Side-chain replacements in a minibinder against a Rathayibacter DUF6301 protein

The target is a DUF6301 family protein from Rathayibacter, or possibly one domain of it.

Target sequence: MNDFTRLNADQLRPMIEAFRALKWPATRADIKSVAERLHWEITSDRKKGIDLLAALPLNENWVDVLLSDECVLKVNIPVSDRVRNIDNDLQPDLRSSFRAIVDDVNVILGGRKTKTPGMRQYHWDFDDSSRLAVENFGAEIVLQVFSPRWANVEREEERQGLDPSRPFDDHQESDI

Starting binder sequence: MKEEYFKVFSKAEKKIKRQPGLSKSDRDFLADLIDNFLYEVQSDPELTDEQKKKLLKAFLKELQEKIQEVAKREEEND

Every structure and outcome here comes from computational prediction, and none has been tested by experiment.

Bearing glycine in place of Ser10 and leucine in place of Lys24, the binder is predicted to bind much less strongly. Leu24 still rests on the target's Trp62, but Gly10 all but loses serine's contact with the target's Trp150, and the binder's Lys7 gives up its salt bridge to Glu157. Glycine may both leave a gap and loosen the first helix. The starting design remains the incumbent.

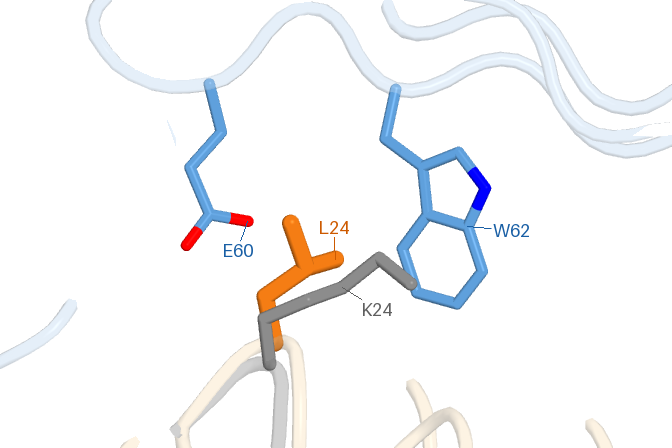
Leucine in place of Lys24 near the target's Glu60 and Trp62, with the old side chain gray, the new one orange and target residues blue. In every panel, a dashed line is a polar contact in that particular model; only those that persist from model to model count as bonds in the text.

Judged against the incumbent, phenylalanine in place of Met1 with arginine in place of Glu3 confers essentially no change in predicted binding. Met1 only grazes the target, and Phe1 finds no lasting contact. Position 3 trades a salt bridge to the target's Arg149 and packing on Val153 for contact with Glu156, so that bridge seems dispensable here. Neither replacement is kept.

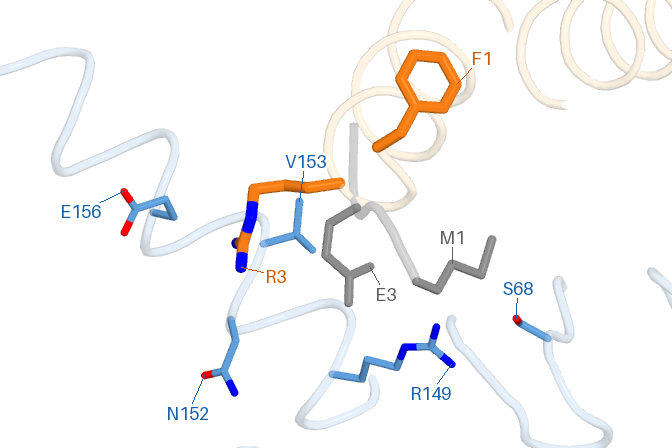
Arginine in place of Glu3 and phenylalanine in place of Met1, with the target's Ser68, Arg149, Val153 and Glu156.

The mutant with tyrosine in place of both Phe6 and Phe9, alanine in place of Lys14 and leucine in place of Pro20 is a far weaker binder in the prediction. It has no reliable placement, leaving only the old contacts to reason from. Phe6 sits among the target's Ser68, Leu73, Arg149 and Trp150, where an added hydroxyl might fit poorly, and alanine cannot reproduce Lys14's salt bridge to the target's Glu135.

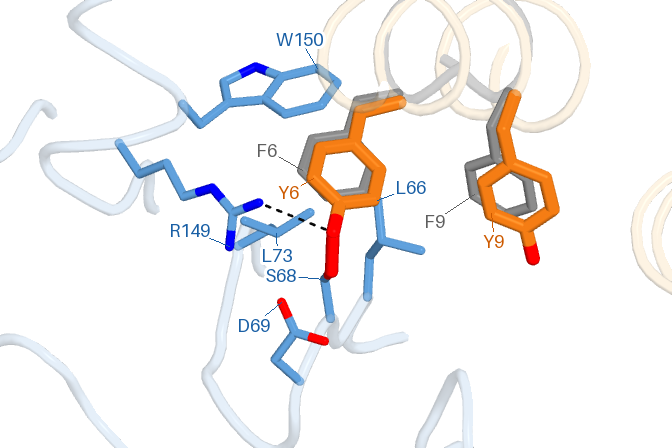
Tyrosine in place of Phe6 and Phe9, with the target's Leu66, Leu73, Arg149 and Trp150.

With methionine in place of Lys7 and histidine in place of Arg27, computed binding is much weaker, and the model cannot settle on an arrangement. In the incumbent, Lys7 pairs with the target's Glu157, while Arg27, on the second helix, pairs with its Glu60. Methionine is neutral and histidine mostly so, which plausibly removes an electrostatic anchor from each helix.

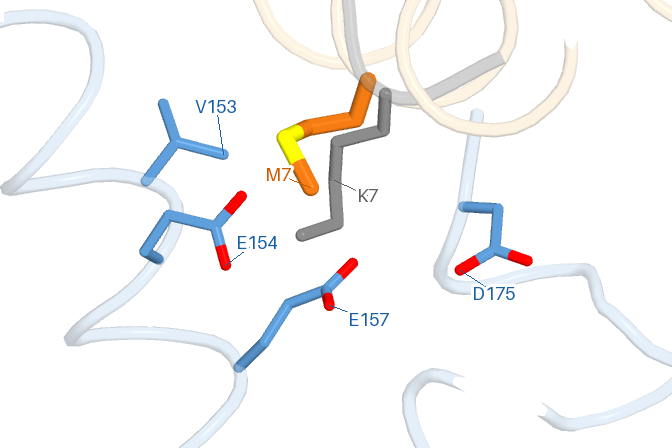
Methionine in place of Lys7, with the target's Val153, Glu154, Glu157 and Asp175.

With threonine in place of Glu3, methionine in place of Gln19, arginine in place of Leu22 and glutamine in place of Arg27, predicted binding falls steeply. No dependable complex emerges. The charges that pair with the target's Arg149 and Glu60 are gone, and Arg22 may bring a repelling charge near its Arg82, but these effects cannot be separated.

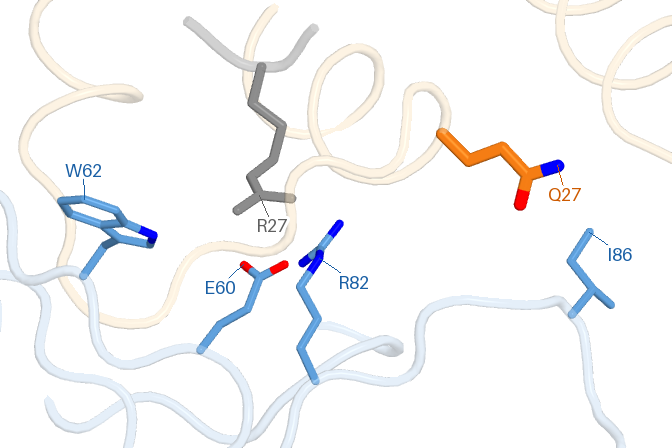
Glutamine in place of Arg27, overlaid on the incumbent's pose, with the target's Glu60, Trp62 and Arg82.

For tyrosine in place of Lys14 and valine in place of Pro20, the predicted outcome is a large loss of affinity. The binder's position becomes uncertain. Tyrosine lacks the charge that pairs with the target's Glu135, and valine may not reproduce the way Pro20, in the loop after the first helix, fits against the target's Val83, Ile86 and Ala139.

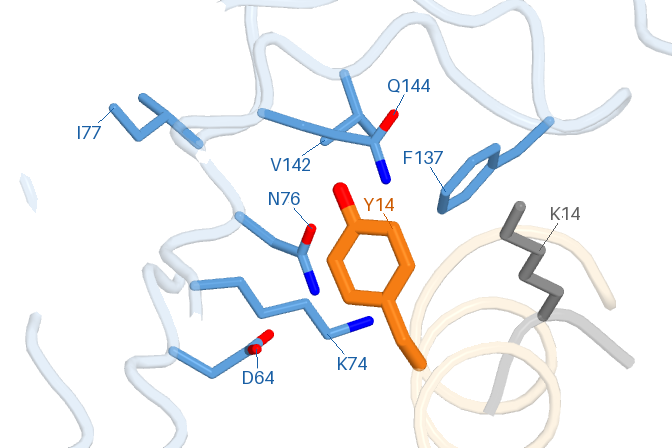
Tyrosine in place of Lys14, overlaid on the incumbent's pose, with the target's Asp64, Lys74, Asn76 and Phe137.

Carrying tryptophan in place of Phe9, threonine in place of Ser10, lysine in place of Ile16 and alanine in place of Leu22, the binder is expected to bind far less strongly. It does not dock convincingly. Positions 9 and 10 lie against the target's Leu66 and Trp150, where extra bulk may be hard to accommodate, while Ile16 and Leu22 only brush its Arg82 and could matter more to the binder's own fold.

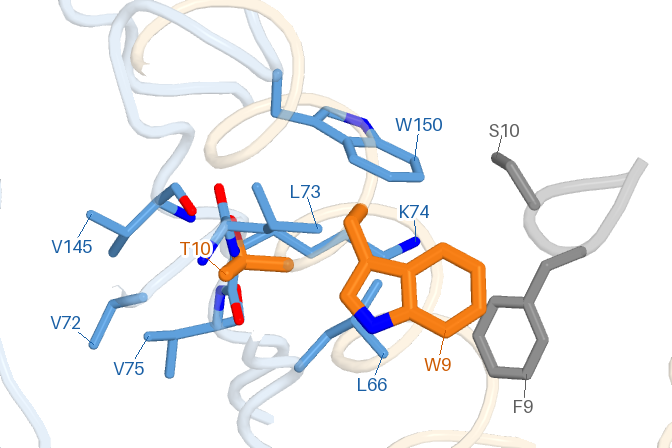
Tryptophan in place of Phe9 and threonine in place of Ser10, overlaid on the incumbent's pose, with the target's Leu66, Leu73 and Trp150.

Relative to the incumbent, tyrosine in place of Phe9 with glutamate in place of Gln19 confers improved predicted binding. The direct contacts hardly explain why: Tyr9 still lies on the target's Leu66, and Glu19 keeps the backbone hydrogen bond to its Arg82. A negative charge near that arginine may help, although no salt bridge appears. Tyr9 is evidently acceptable, despite its presence in an earlier losing mutant. Both replacements pass into the new incumbent.

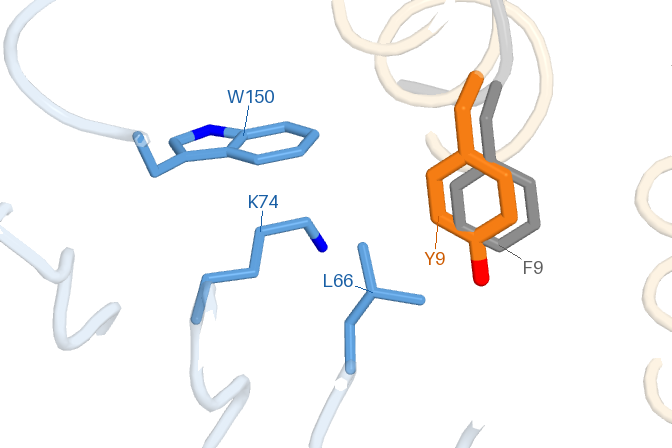
Tyrosine in place of Phe9, with the target's Leu66, Lys74 and Trp150.

The mutant with isoleucine in place of Phe6, arginine in place of Lys14, lysine in place of Pro20 and arginine in place of Lys57 is modelled as a stronger binder. The binder shifts on the target. Ile6 keeps the packing on the target's Leu73, Trp150 and Val153 but leaves Arg149, to which the binder's Met1 now makes a backbone hydrogen bond. Arg14 retains the salt bridge to the target's Glu135, adds Glu154 and hydrogen-bonds to the backbone of Pro164, as suits a broad guanidinium group in an acidic patch.

Lys20 lies along the target's Val83, Arg84 and Asn85 and hydrogen-bonds to Asn88. On the third helix, where Lys57 had no stable partner, Arg57 hydrogen-bonds to the backbone of the target's Asp170 and Gln172 and rests on Ile176. The gain cannot be assigned to any single replacement, and the whole set becomes part of the incumbent.

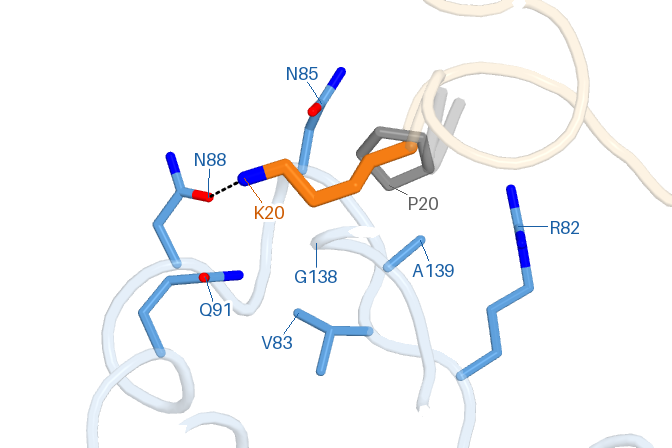
Lysine in place of Pro20, with the target's Val83, Asn85, Asn88 and Ala139.

After glutamate in place of Asp32 and phenylalanine in place of Asp35, computed binding is about the same. Glu32 gains a salt bridge to the target's Arg46, and Phe35 settles against its Lys48 and Leu66. However, the binder's Arg57 and Lys61 lose their links to the target's Asp170, perhaps cancelling the benefit. The incumbent stands.

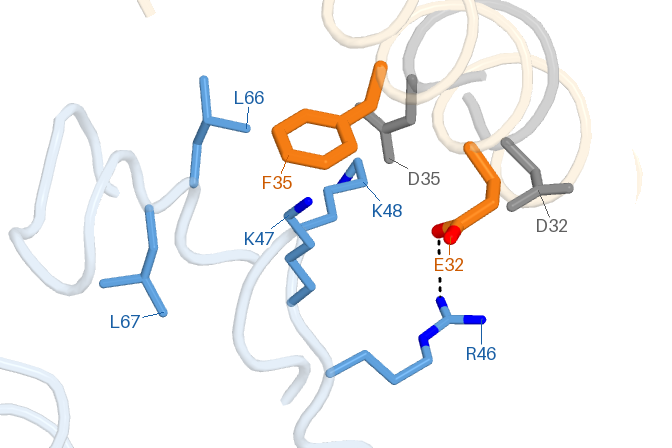
Phenylalanine in place of Asp35 and glutamate in place of Asp32, with the target's Arg46, Lys48 and Leu66.

With tyrosine in place of Ala31 and glutamate in place of Asp32, predicted binding stays roughly level. Neither position holds onto the target before or after, so Glu32's bridge to the target's Arg46 does not recur. This stretch of the second helix appears peripheral, and the mutant is not retained.

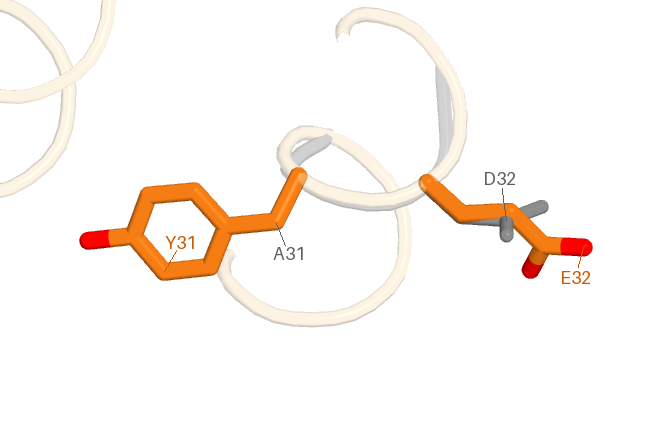
Glutamate in place of Asp32 and tyrosine in place of Ala31, with no target residue near enough to draw.

For phenylalanine in place of Ile6, arginine in place of Glu13, glutamine in place of Lys24 and glutamate in place of Arg27, the prediction is a large drop in affinity, with no trustworthy docking. Phe6 served in earlier incumbents, so the charge reversals are likelier causes. Glu13 pairs with the target's Lys74 and hydrogen-bonds to Asn76, and Arg27 pairs with its Glu60. Reversal would turn those salt bridges into repulsions.

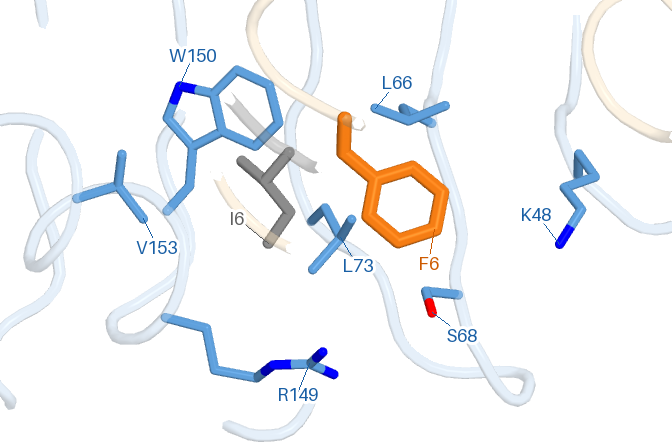
Phenylalanine in place of Ile6, with the target's Leu73, Arg149, Trp150 and Val153.

With valine in place of Glu3, threonine in place of Lys7, proline in place of Gly21 and leucine in place of Lys53, the binder is predicted to bind much less strongly. Val3 loses hold of the target, and Thr7 scarcely reaches Val153 and Glu157, giving up lysine's salt bridge and its hydrogen bond to the target's Ser174 backbone. The binder shifts and Met1 loses its contacts. New packing by Pro21 on the target's Arg84 and Asn85, and by Leu53 on its Phe168, apparently cannot compensate.

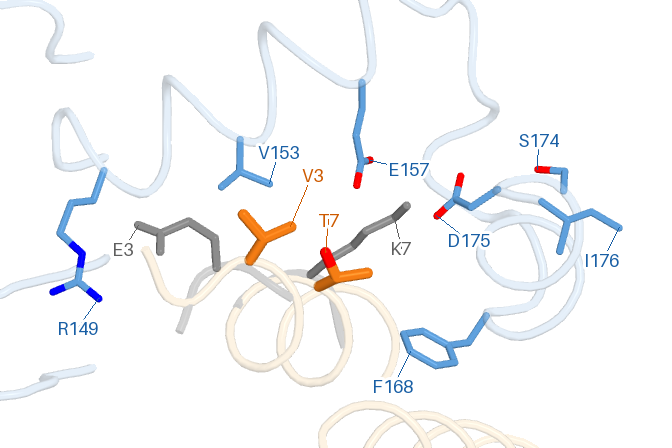
Threonine in place of Lys7 and valine in place of Glu3, with the target's Arg149, Val153, Glu157 and Ser174.

Judged against the incumbent, the combination of valine in place of Ile6, glutamine in place of Lys7, alanine in place of Arg14 and arginine in place of Lys24 confers greatly diminished predicted binding. No credible complex forms. Removing the charges facing the target's Glu157, Glu135 and Glu154 is a plausible cause, and valine would also offer less surface to its Leu73 and Trp150.

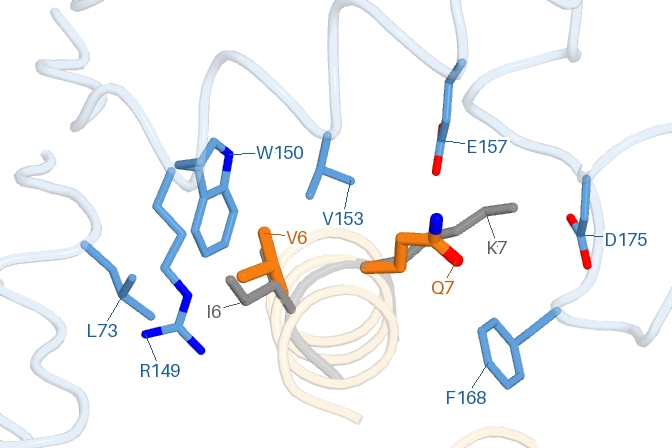
Glutamine in place of Lys7 and valine in place of Ile6, with the target's Leu73, Trp150, Val153 and Glu157.

The mutant with tyrosine in place of Lys17 and isoleucine in place of Leu22 is computed to be a weaker binder. Tyr17 touches more of the target, adding Glu140 and Val142, but a hydrogen bond replaces lysine's salt bridge to Asp64, and the binder's Arg18 loses its own to Glu135. Ile22 loses a marginal contact with the target's Arg82. Charge pairing may be worth more here than aromatic surface.

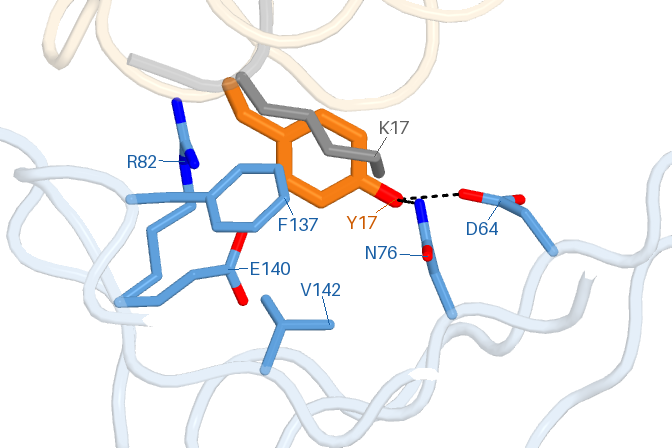
Tyrosine in place of Lys17, with the target's Asp64, Asn76, Phe137, Glu140 and Val142.

Predicted binding is much weaker with phenylalanine in place of Met1, asparagine in place of Lys7, valine in place of Ser10 and lysine in place of Arg27. The placement is too uncertain to read. Asparagine cannot form a salt bridge with the target's Glu157, and branched valine may crowd its Trp150. Lys27 keeps its charge, but in this company its adequacy cannot be judged.

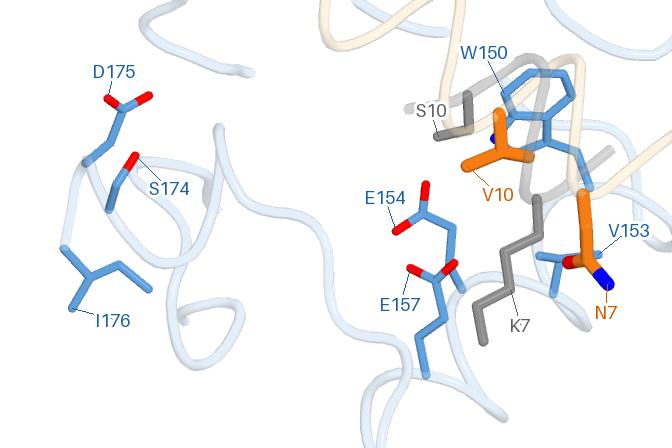
Asparagine in place of Lys7 and valine in place of Ser10, with the target's Trp150, Val153 and Glu157.

With proline in place of Tyr9 and tyrosine in place of Arg18, expected binding falls sharply, and no clear binding mode remains. Proline probably distorts the first helix, besides removing the ring that lies on the target's Leu66 and Trp150. Tyr18 cannot supply arginine's salt bridge to the target's Glu135.

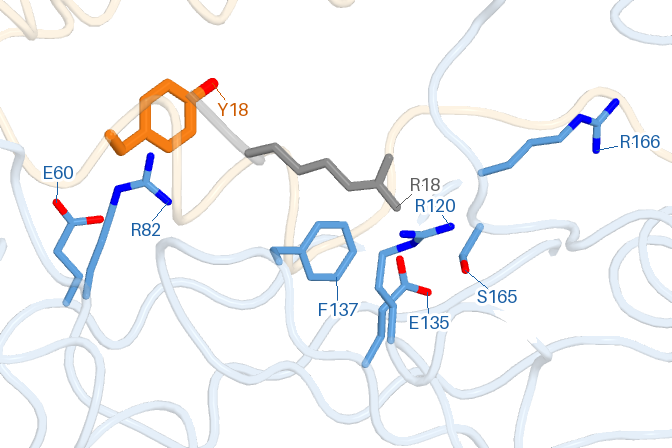
Tyrosine in place of Arg18, overlaid on the incumbent's pose, with the target's Arg120, Glu135, Phe137 and Ser165.

For aspartate in place of both Met1 and Glu19, the predicted outcome is a loss of affinity. Asp19 keeps the backbone hydrogen bond to the target's Arg82, but Asp1 loses methionine's packing on Leu73 and its backbone bonds to Ser68 and Arg149. The binder's Lys61 also parts from the target's Asp170. A short, charged residue may sit poorly at this terminus, though Asp19 could contribute too.

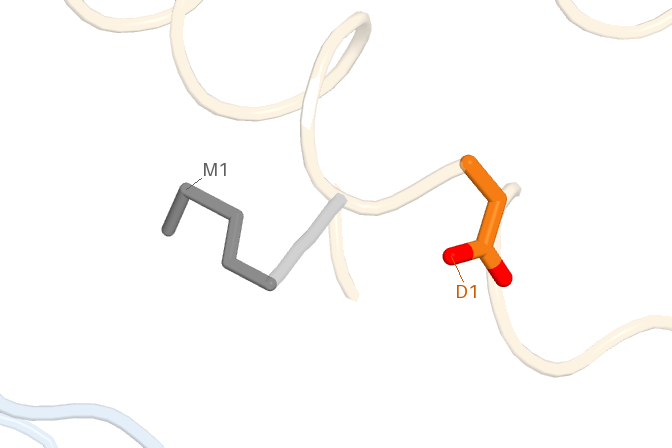
Aspartate in place of Met1, with the old binder overlaid on the new pose and no target residue near enough to draw.

The best design overall is therefore the incumbent carrying Ile6, Tyr9, Arg14, Glu19, Lys20 and Arg57. It is predicted to bind far better than the starting design, and its interface is modelled with confidence.

Final binder sequence: MKEEYIKVYSKAERKIKREKGLSKSDRDFLADLIDNFLYEVQSDPELTDEQKKKLLRAFLKELQEKIQEVAKREEEND

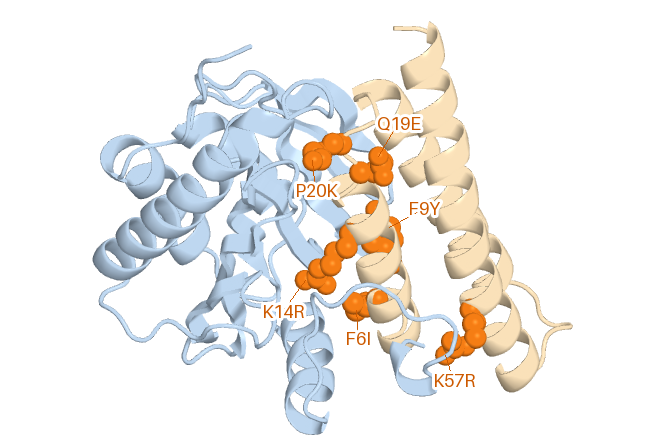
The final complex, with the target pale blue, the binder pale orange and side chains that differ from the start as orange spheres.

The predictions favor an intact first helix with a hydrophobic patch flanked by matched charges, though every inference rests on combined replacements. The patch uses Met1, isoleucine at 6, tyrosine at 9 and a small serine at 10 against the target's Leu66, Leu73, Trp150 and Val153. Around it, the target's Glu157, Glu135, Glu154 and Asp64 call for long basic side chains at binder positions 7, 14, 17 and 18, while its Lys74 suits glutamate at 13. Further along, the favored binder has Glu19 and Lys20 beside the target's Arg82 to Asn88 stretch, Lys24 on its Trp62, Arg27 paired with its Glu60, and Arg57 and Lys61 reaching its C-terminal tail.

The computed results argue against neutralizing or reversing the charges at binder positions 7, 13, 14, 17, 18 and 27, putting proline in the first helix, using glycine or branched residues at 10, or placing aspartate at 1. The replacements tried at 31, 32 and 35 bring no predicted benefit, even where they add contacts.